# Shaping a minibinder for a NifU family protein

The target is a SUF system NifU family Fe-S cluster assembly protein from the Microgenomates group. The site combines its N-terminal segment with later helices and loops, where nonpolar side chains lie among charged ones.

Target sequence: MLDRVYKDFLLDHYRNPRNNGHLKKKTHSASLYNAMCGDRIHLEILLSDDTVQDASFTGEGCVISTASASLLTSFIKNKKISELNNLTRKSMIDLVGIEVSPGRIKCLLLPYEALKKALE

Starting minibinder, 72 residues: MSRIQREIREFARSMPESLKASFAEVVREFLRRGGSSPEEFERILRRRMGAKFELHRFFFEFFLRRLRELSQ

Computed backbone of the complex, before any changes:
Amino acid sequence: MLDRVYKDFLLDHYRNPRNNGHLKKKTHSASLYNAMCGDRIHLEILLSDDTVQDASFTGEGCVISTASASLLTSFIKNKKISELNNLTRKSMIDLVGIEVSPGRIKCLLLPYEALKKALE
Amino acid sequence: MSRIQREIREFARSMPESLKASFAEVVREFLRRGGSSPEEFERILRRRMGAKFELHRFFFEFFLRRLRELSQ
Repeated sequence: MLDRVYKDFLLDHYRNPRNNGHLKKKTHSASLYNAMCGDRIHLEILLSDDTVQDASFTGEGCVISTASASLLTSFIKNKKISELNNLTRKSMIDLVGIEVSPGRIKCLLLPYEALKKALE
Repeated sequence: MSRIQREIREFARSMPESLKASFAEVVREFLRRGGSSPEEFERILRRRMGAKFELHRFFFEFFLRRLRELSQ
């Protein structure tokens, strides 16, 4: 179970998601649907000179998937594409900072999988 | 034990498993040095976490803001 401080952190990103919306200009995008929980995400990225200039997401998701999307889109801004390609499932778990059950891992990883799809 | 020290100890218990050992070292050093100010805690945290601070930046900045509010 998450303690009070960390729960407050995740709820802040759920209730006030950063980068929630659409970009005026984008170069990459992807949409994914998690049939297990019904969560969905649409991710947009503006990549210029191999660097993420902007990122955004929309969708409908649980606390974990929404907070993950908020954190991921904030984290990748100003990163080079090579840094994005080096992100792993473990990196994403560390970014969100929770230990998850097998049933919750897909919620946590949905934005990460959308990022991988967008960059294909 | 001050309010700041108490909050830091509570935060240590809520730390994600991947950070627990590193954070425990931060807390031990902070207390050894007298453990009195959020600014001193931030300096130790940034130094000992190194690259882990950047990966977990949003979480640590959230916590540091809470500590500063407590010290008011």

All structures and changes in binding here are computed predictions, not measurements. Each variant makes substitutions in the best design so far and is compared with it.

## The helical binding face

What verdict would you give F59Y/F62W? Prediction: unfavourable; binding goes down. In binder helix 4, Phe59 rests against target Tyr6 and Phe9, and Phe62 against target Asp8 and Phe9. Larger rings may crowd this patch, but the variant cannot be placed reliably, so the cause is uncertain.

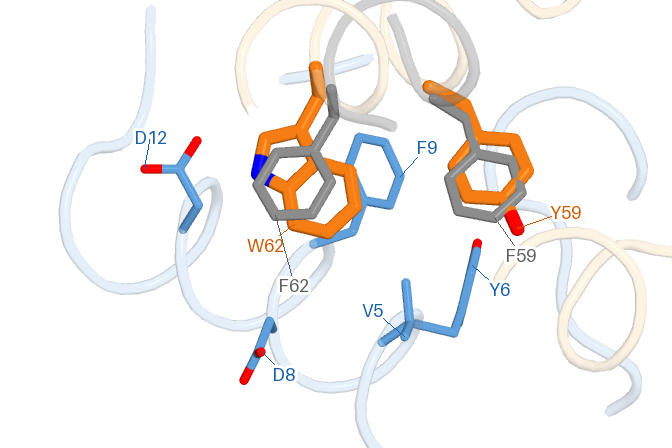
F59Y/F62W near target Tyr6, Asp8 and Phe9, with old side chains gray, new ones orange and target residues blue. Dashes in these pictures mark polar contacts in a single prediction; the text follows the consensus of the predictions, so the two can differ.

Is S18R a downgrade? Prediction: no, essentially a lateral move. Ser18 in binder helix 2 only grazes target Asp94. Arginine forms a salt bridge there but also approaches the target's positive Lys90, so attraction and repulsion may cancel.

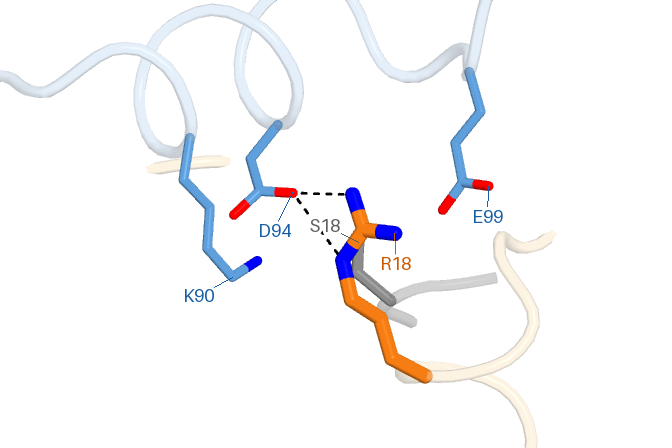
S18R with target Lys90, Asp94 and Glu99.

Would you expect F11Y to destabilise the complex? Prediction: no, stability likely stays the same. Either ring in binder helix 1 lies against target Val5, and the added hydroxyl finds no new partner.

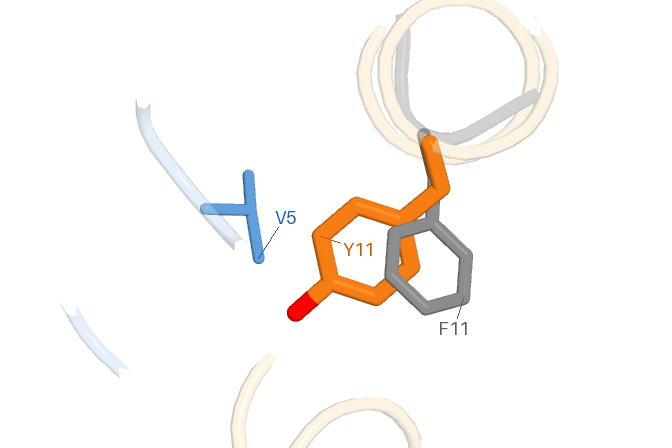
F11Y beside target Val5.

If L55I were made, would binding suffer? Prediction: no, it would improve. Leu55 in binder helix 4 contacts target Phe75 and Asp94; isoleucine keeps both and reaches Leu95. Binder Glu54 also gains contact with target Phe75, and binder Phe58 with target Leu95. Branching closer to the backbone may suit this largely nonpolar patch. L55I is carried forward.

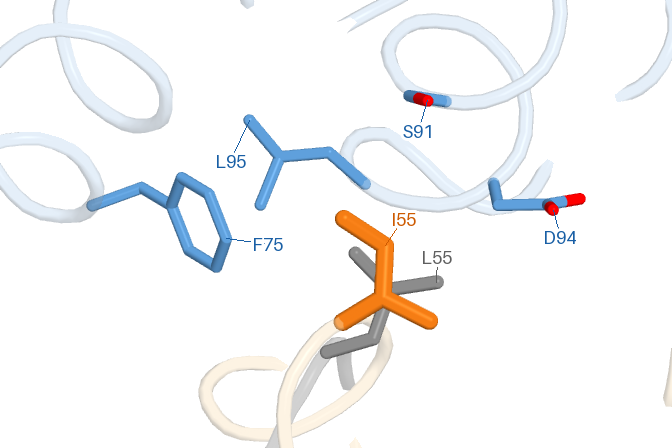
L55I with target Phe75, Ser91, Asp94 and Leu95.

If the binder carried E10D, would binding get stronger? Prediction: no, it would stay about the same. Either acid in binder helix 1 only skims target Asp3. Binder Ser14 gains a hydrogen bond to that residue, without apparent benefit.

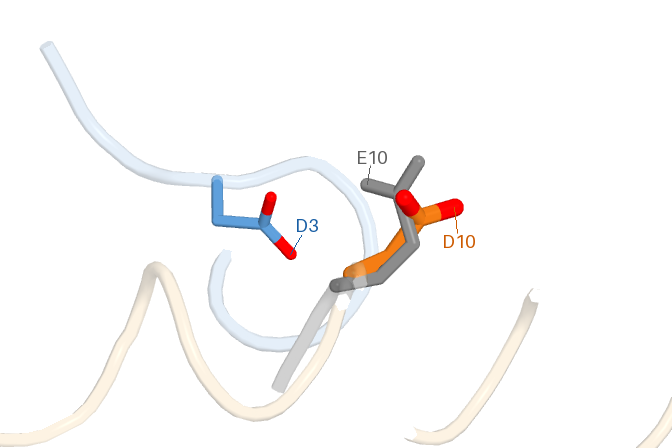
E10D beside target Asp3.

## Helix 4 and the target's aromatic residues

Would you keep F59A/F63L or drop it? Prediction: keep it; binding improves greatly. Binder Ala59 retains the old ring's contact with target Phe9 but gives up Tyr6, which binder Phe11 now meets. Binder Ser14 gains a hydrogen bond to the backbone of target Asp3, while position 63 hardly reaches target Val5 before or after. Less bulk may let helix 1 settle closer, though neither substitution is tested alone. Both are carried forward.

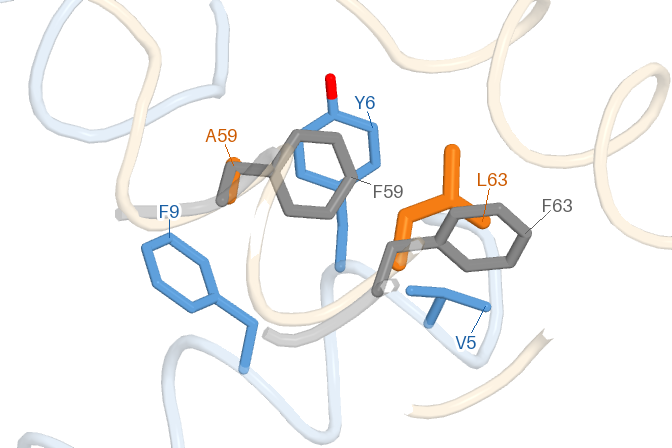
F59A/F63L with target Val5, Tyr6 and Phe9.

What is your verdict on F58M? Prediction: strongly unfavourable; binding falls sharply. Binder Phe58 nestles among target Phe9, Leu71, Ser74, Phe75 and Leu95. Methionine loses Leu95, and binder Ser14 loses its hydrogen bond to target Asp3. In this sequence context, a flexible chain may fill the pocket less well than a broad ring.

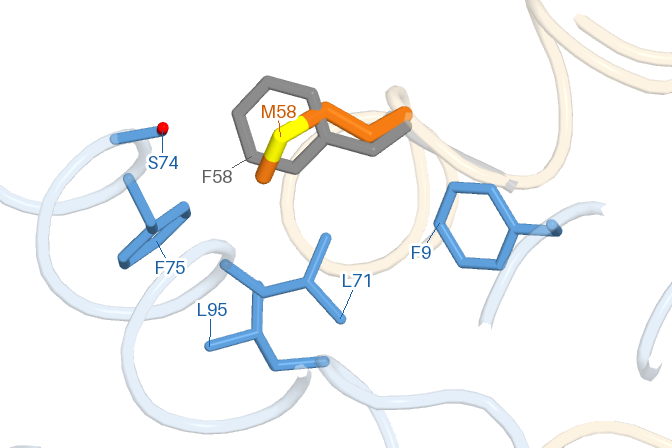
F58M among target Phe9, Leu71, Ser74, Phe75 and Leu95.

## Helix 1 and the target's N-terminus

Should S14G/S22I count as a downgrade? Prediction: yes, a large one. Binder Ser14 hydrogen-bonds to the backbone of target Asp3 and leans on Asp3 and Tyr6; glycine merely brushes them. Binder position 22, in helix 2, has no lasting target contact either way, though it could affect the fold.

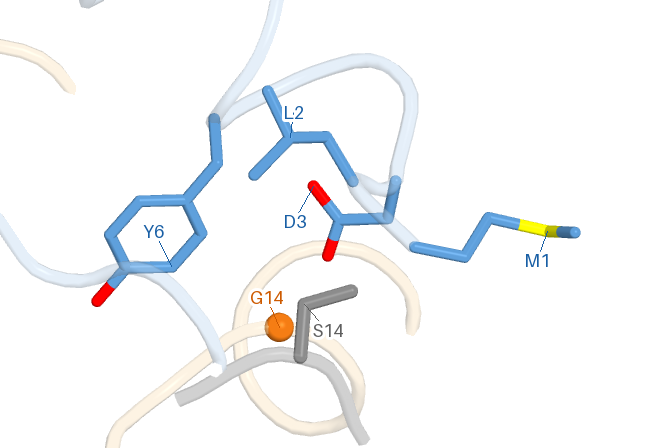
S14G with target Met1, Leu2, Asp3 and Tyr6.

Would S14G/M49F destabilise the complex? Prediction: yes, it likely would. Glycine makes a backbone hydrogen bond to target Asp3 but loses serine's packing, and binder position 49, in helix 3, stays off the interface. Both glycine variants suggest that serine's side chain matters, or that glycine loosens the helix, but neither isolates the substitution.

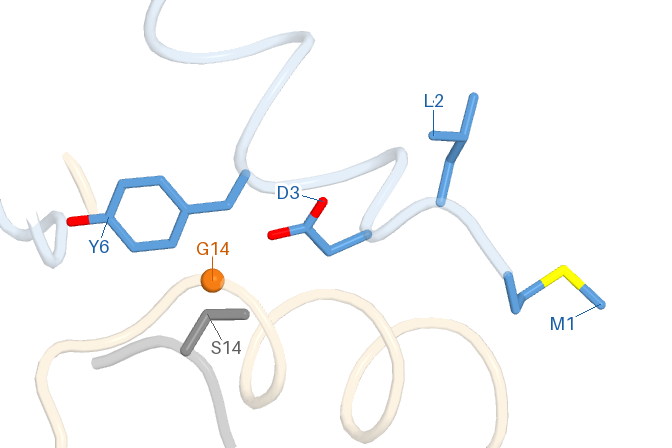
S14G near target Leu2, Asp3 and Tyr6.

Would binding suffer with E7D? Prediction: yes, it would. Binder Glu7 only grazes target Val5, whereas aspartate sits against it and forms a salt bridge with target Arg4. Binder Ser14 loses its packing against target Asp3, but the contacts mostly look like gains and do not explain the result.

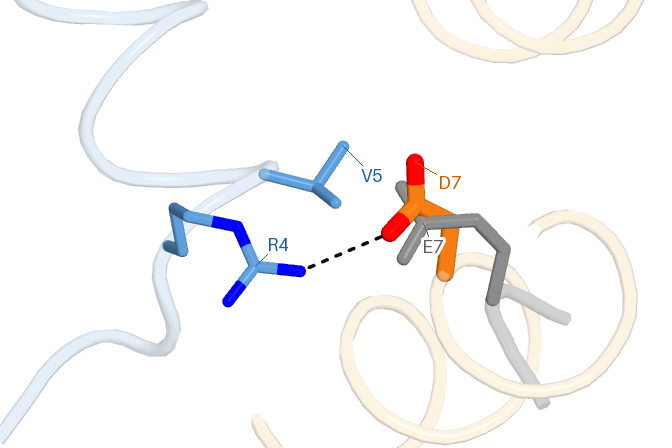
E7D with target Arg4 and Val5.

## Around target Asp94 and Gly97

Would P16N/F58M strengthen binding? Prediction: no, it would stay about the same. Binder Met58 again misses target Leu95. In the binder's loop, Pro16 touches target Ile93 and Gly97; asparagine gives up Ile93 but hydrogen-bonds to Asp94 and, backbone to backbone, to Gly97. These bonds may offset the cost of F58M seen alone.

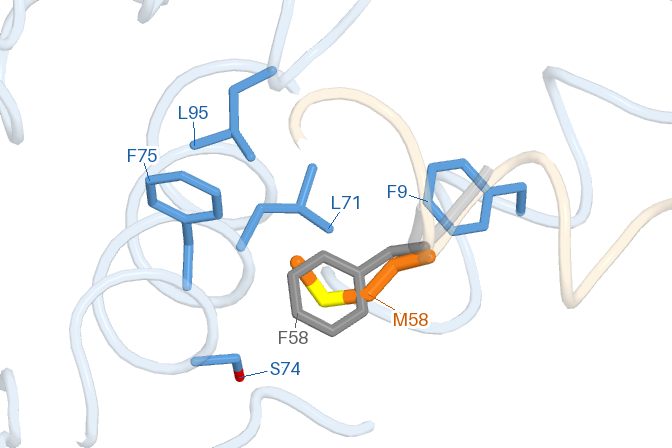
F58M with target Phe9, Phe75 and Leu95.

Would you keep or drop P16N/E17P? Prediction: either way; binding hardly shifts. Binder Asn16 makes the same hydrogen bonds, while proline at binder position 17, lacking an amide hydrogen, trades a backbone hydrogen bond to target Glu99 for packing. Binder Ser18 also loses its hydrogen bond to target Asp94. Gains and losses may balance, and the best design so far stands.

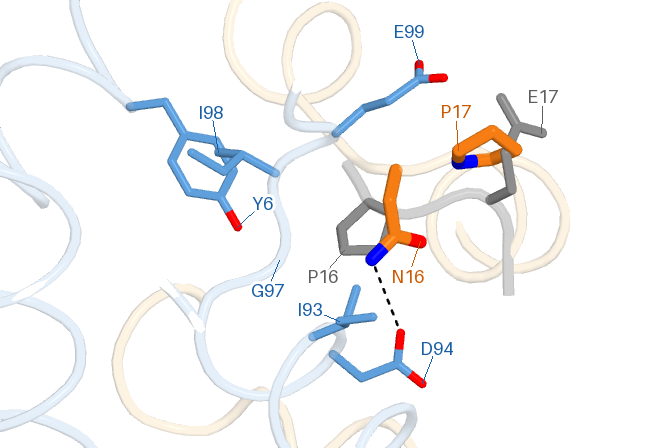
P16N/E17P with target Asp94, Gly97 and Glu99.

How would you judge S18A/I55L? Prediction: very unfavourable; binding drops steeply. Alanine cannot make binder Ser18's hydrogen bond to target Asp94, and leucine loses binder Ile55's contacts with target Ser91 and Leu95. This fits the earlier preference for isoleucine, though both substitutions may contribute.

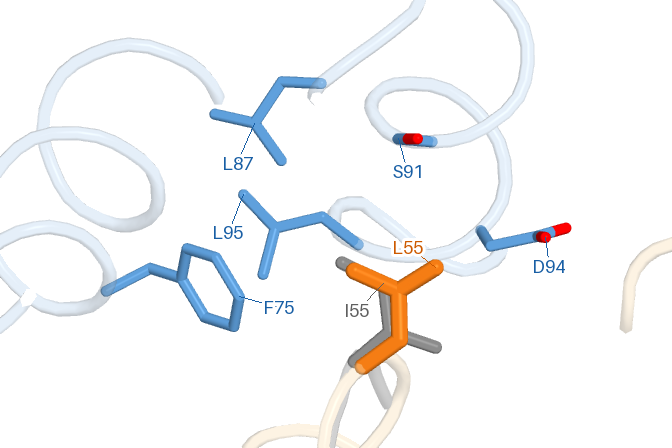
I55L with target Phe75, Ser91, Asp94 and Leu95.

Is E7A/P16M a step down from the best design so far? Prediction: yes, a big one. Binder position 7 remains marginal to target Val5. Methionine keeps proline's partners and adds target Asp94, but binder Ser18 loses its bond to that residue, and binder Ser14 and Met15 lose packing against target Asp3 and Tyr6, respectively. The neutral P16N/E17P shares these losses, so contacts alone do not explain the drop.

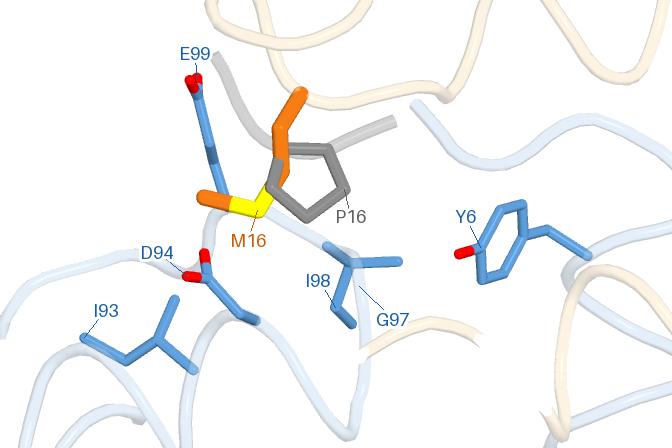
P16M with target Ile93, Asp94 and Gly97.

Do you expect P16I/L19F to destabilise the complex? Prediction: no, stability likely holds. Binder Ile16 leaves target Ile93 for Asp94, Ile98 and Glu99 and adds a backbone hydrogen bond to Gly97. Binder position 19 touches target Asp94 with either side chain. Losses elsewhere, including binder Ser18's hydrogen bond, may cancel the gains.

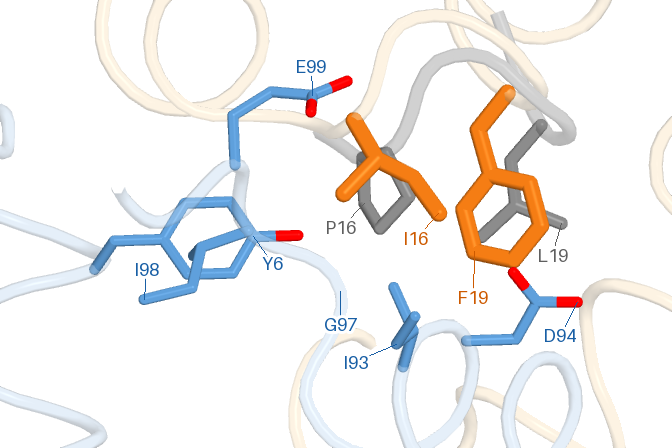
P16I/L19F with target Asp94, Gly97, Ile98 and Glu99.

If P16N were made alone, would binding suffer? Prediction: no, it would hold steady. Asparagine again gives up target Ile93 and bonds to Asp94 and Gly97, while binder Ser18 lets go of target Asp94. That serine bond survives in P16N/F58M, which may be why asparagine seems to help there but not here.

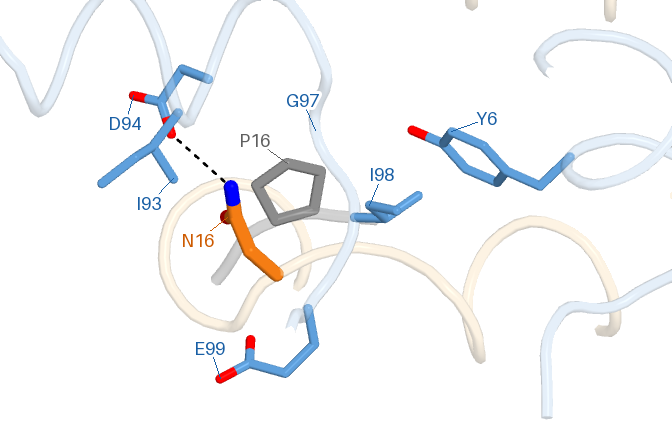
P16N with target Ile93, Asp94, Gly97 and Glu99.

## What this target wants from a binder

The best design overall carries L55I/F59A/F63L and is predicted to bind far better than the start, with a confidently modelled interface.

Final sequence: MSRIQREIREFARSMPESLKASFAEVVREFLRRGGSSPEEFERILRRRMGAKFEIHRFAFEFLLRRLRELSQ

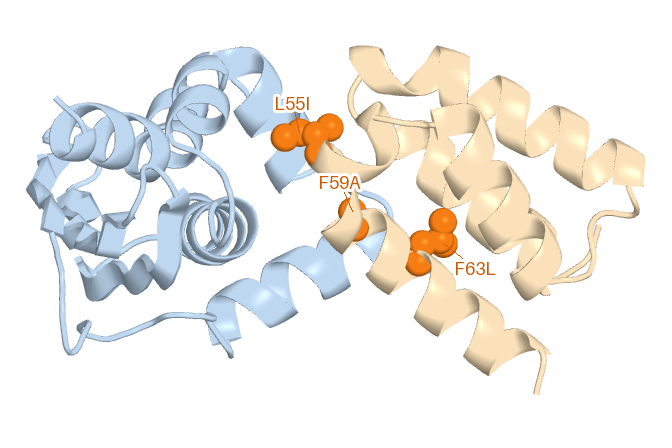
The final complex, with the target pale blue, the binder pale orange and the L55I/F59A/F63L side chains as orange spheres.

The predictions favour a closely fitted nonpolar face on binder helix 4: branched Ile55 against target Phe75 and Leu95, aromatic Phe58 in the neighbouring pocket, and small Ala59, paired with Leu63, leaving room near target Tyr6. Binder Phe11 and Phe62 cover target Val5, and tyrosine is tolerated at position 11.

Around this core, they favour small hydrogen-bonding residues, with binder Ser14 at target Asp3 and, less certainly, binder Ser18 at target Asp94. Binder position 16 accepts several side chains without a predicted gain.

They disfavour E7D, F58M alone, the bulkier F59Y/F62W, S18A/I55L, E7A/P16M and both pairs containing S14G. An added salt bridge or hydrogen bond does not by itself improve predicted binding, so weigh each new contact against those it displaces.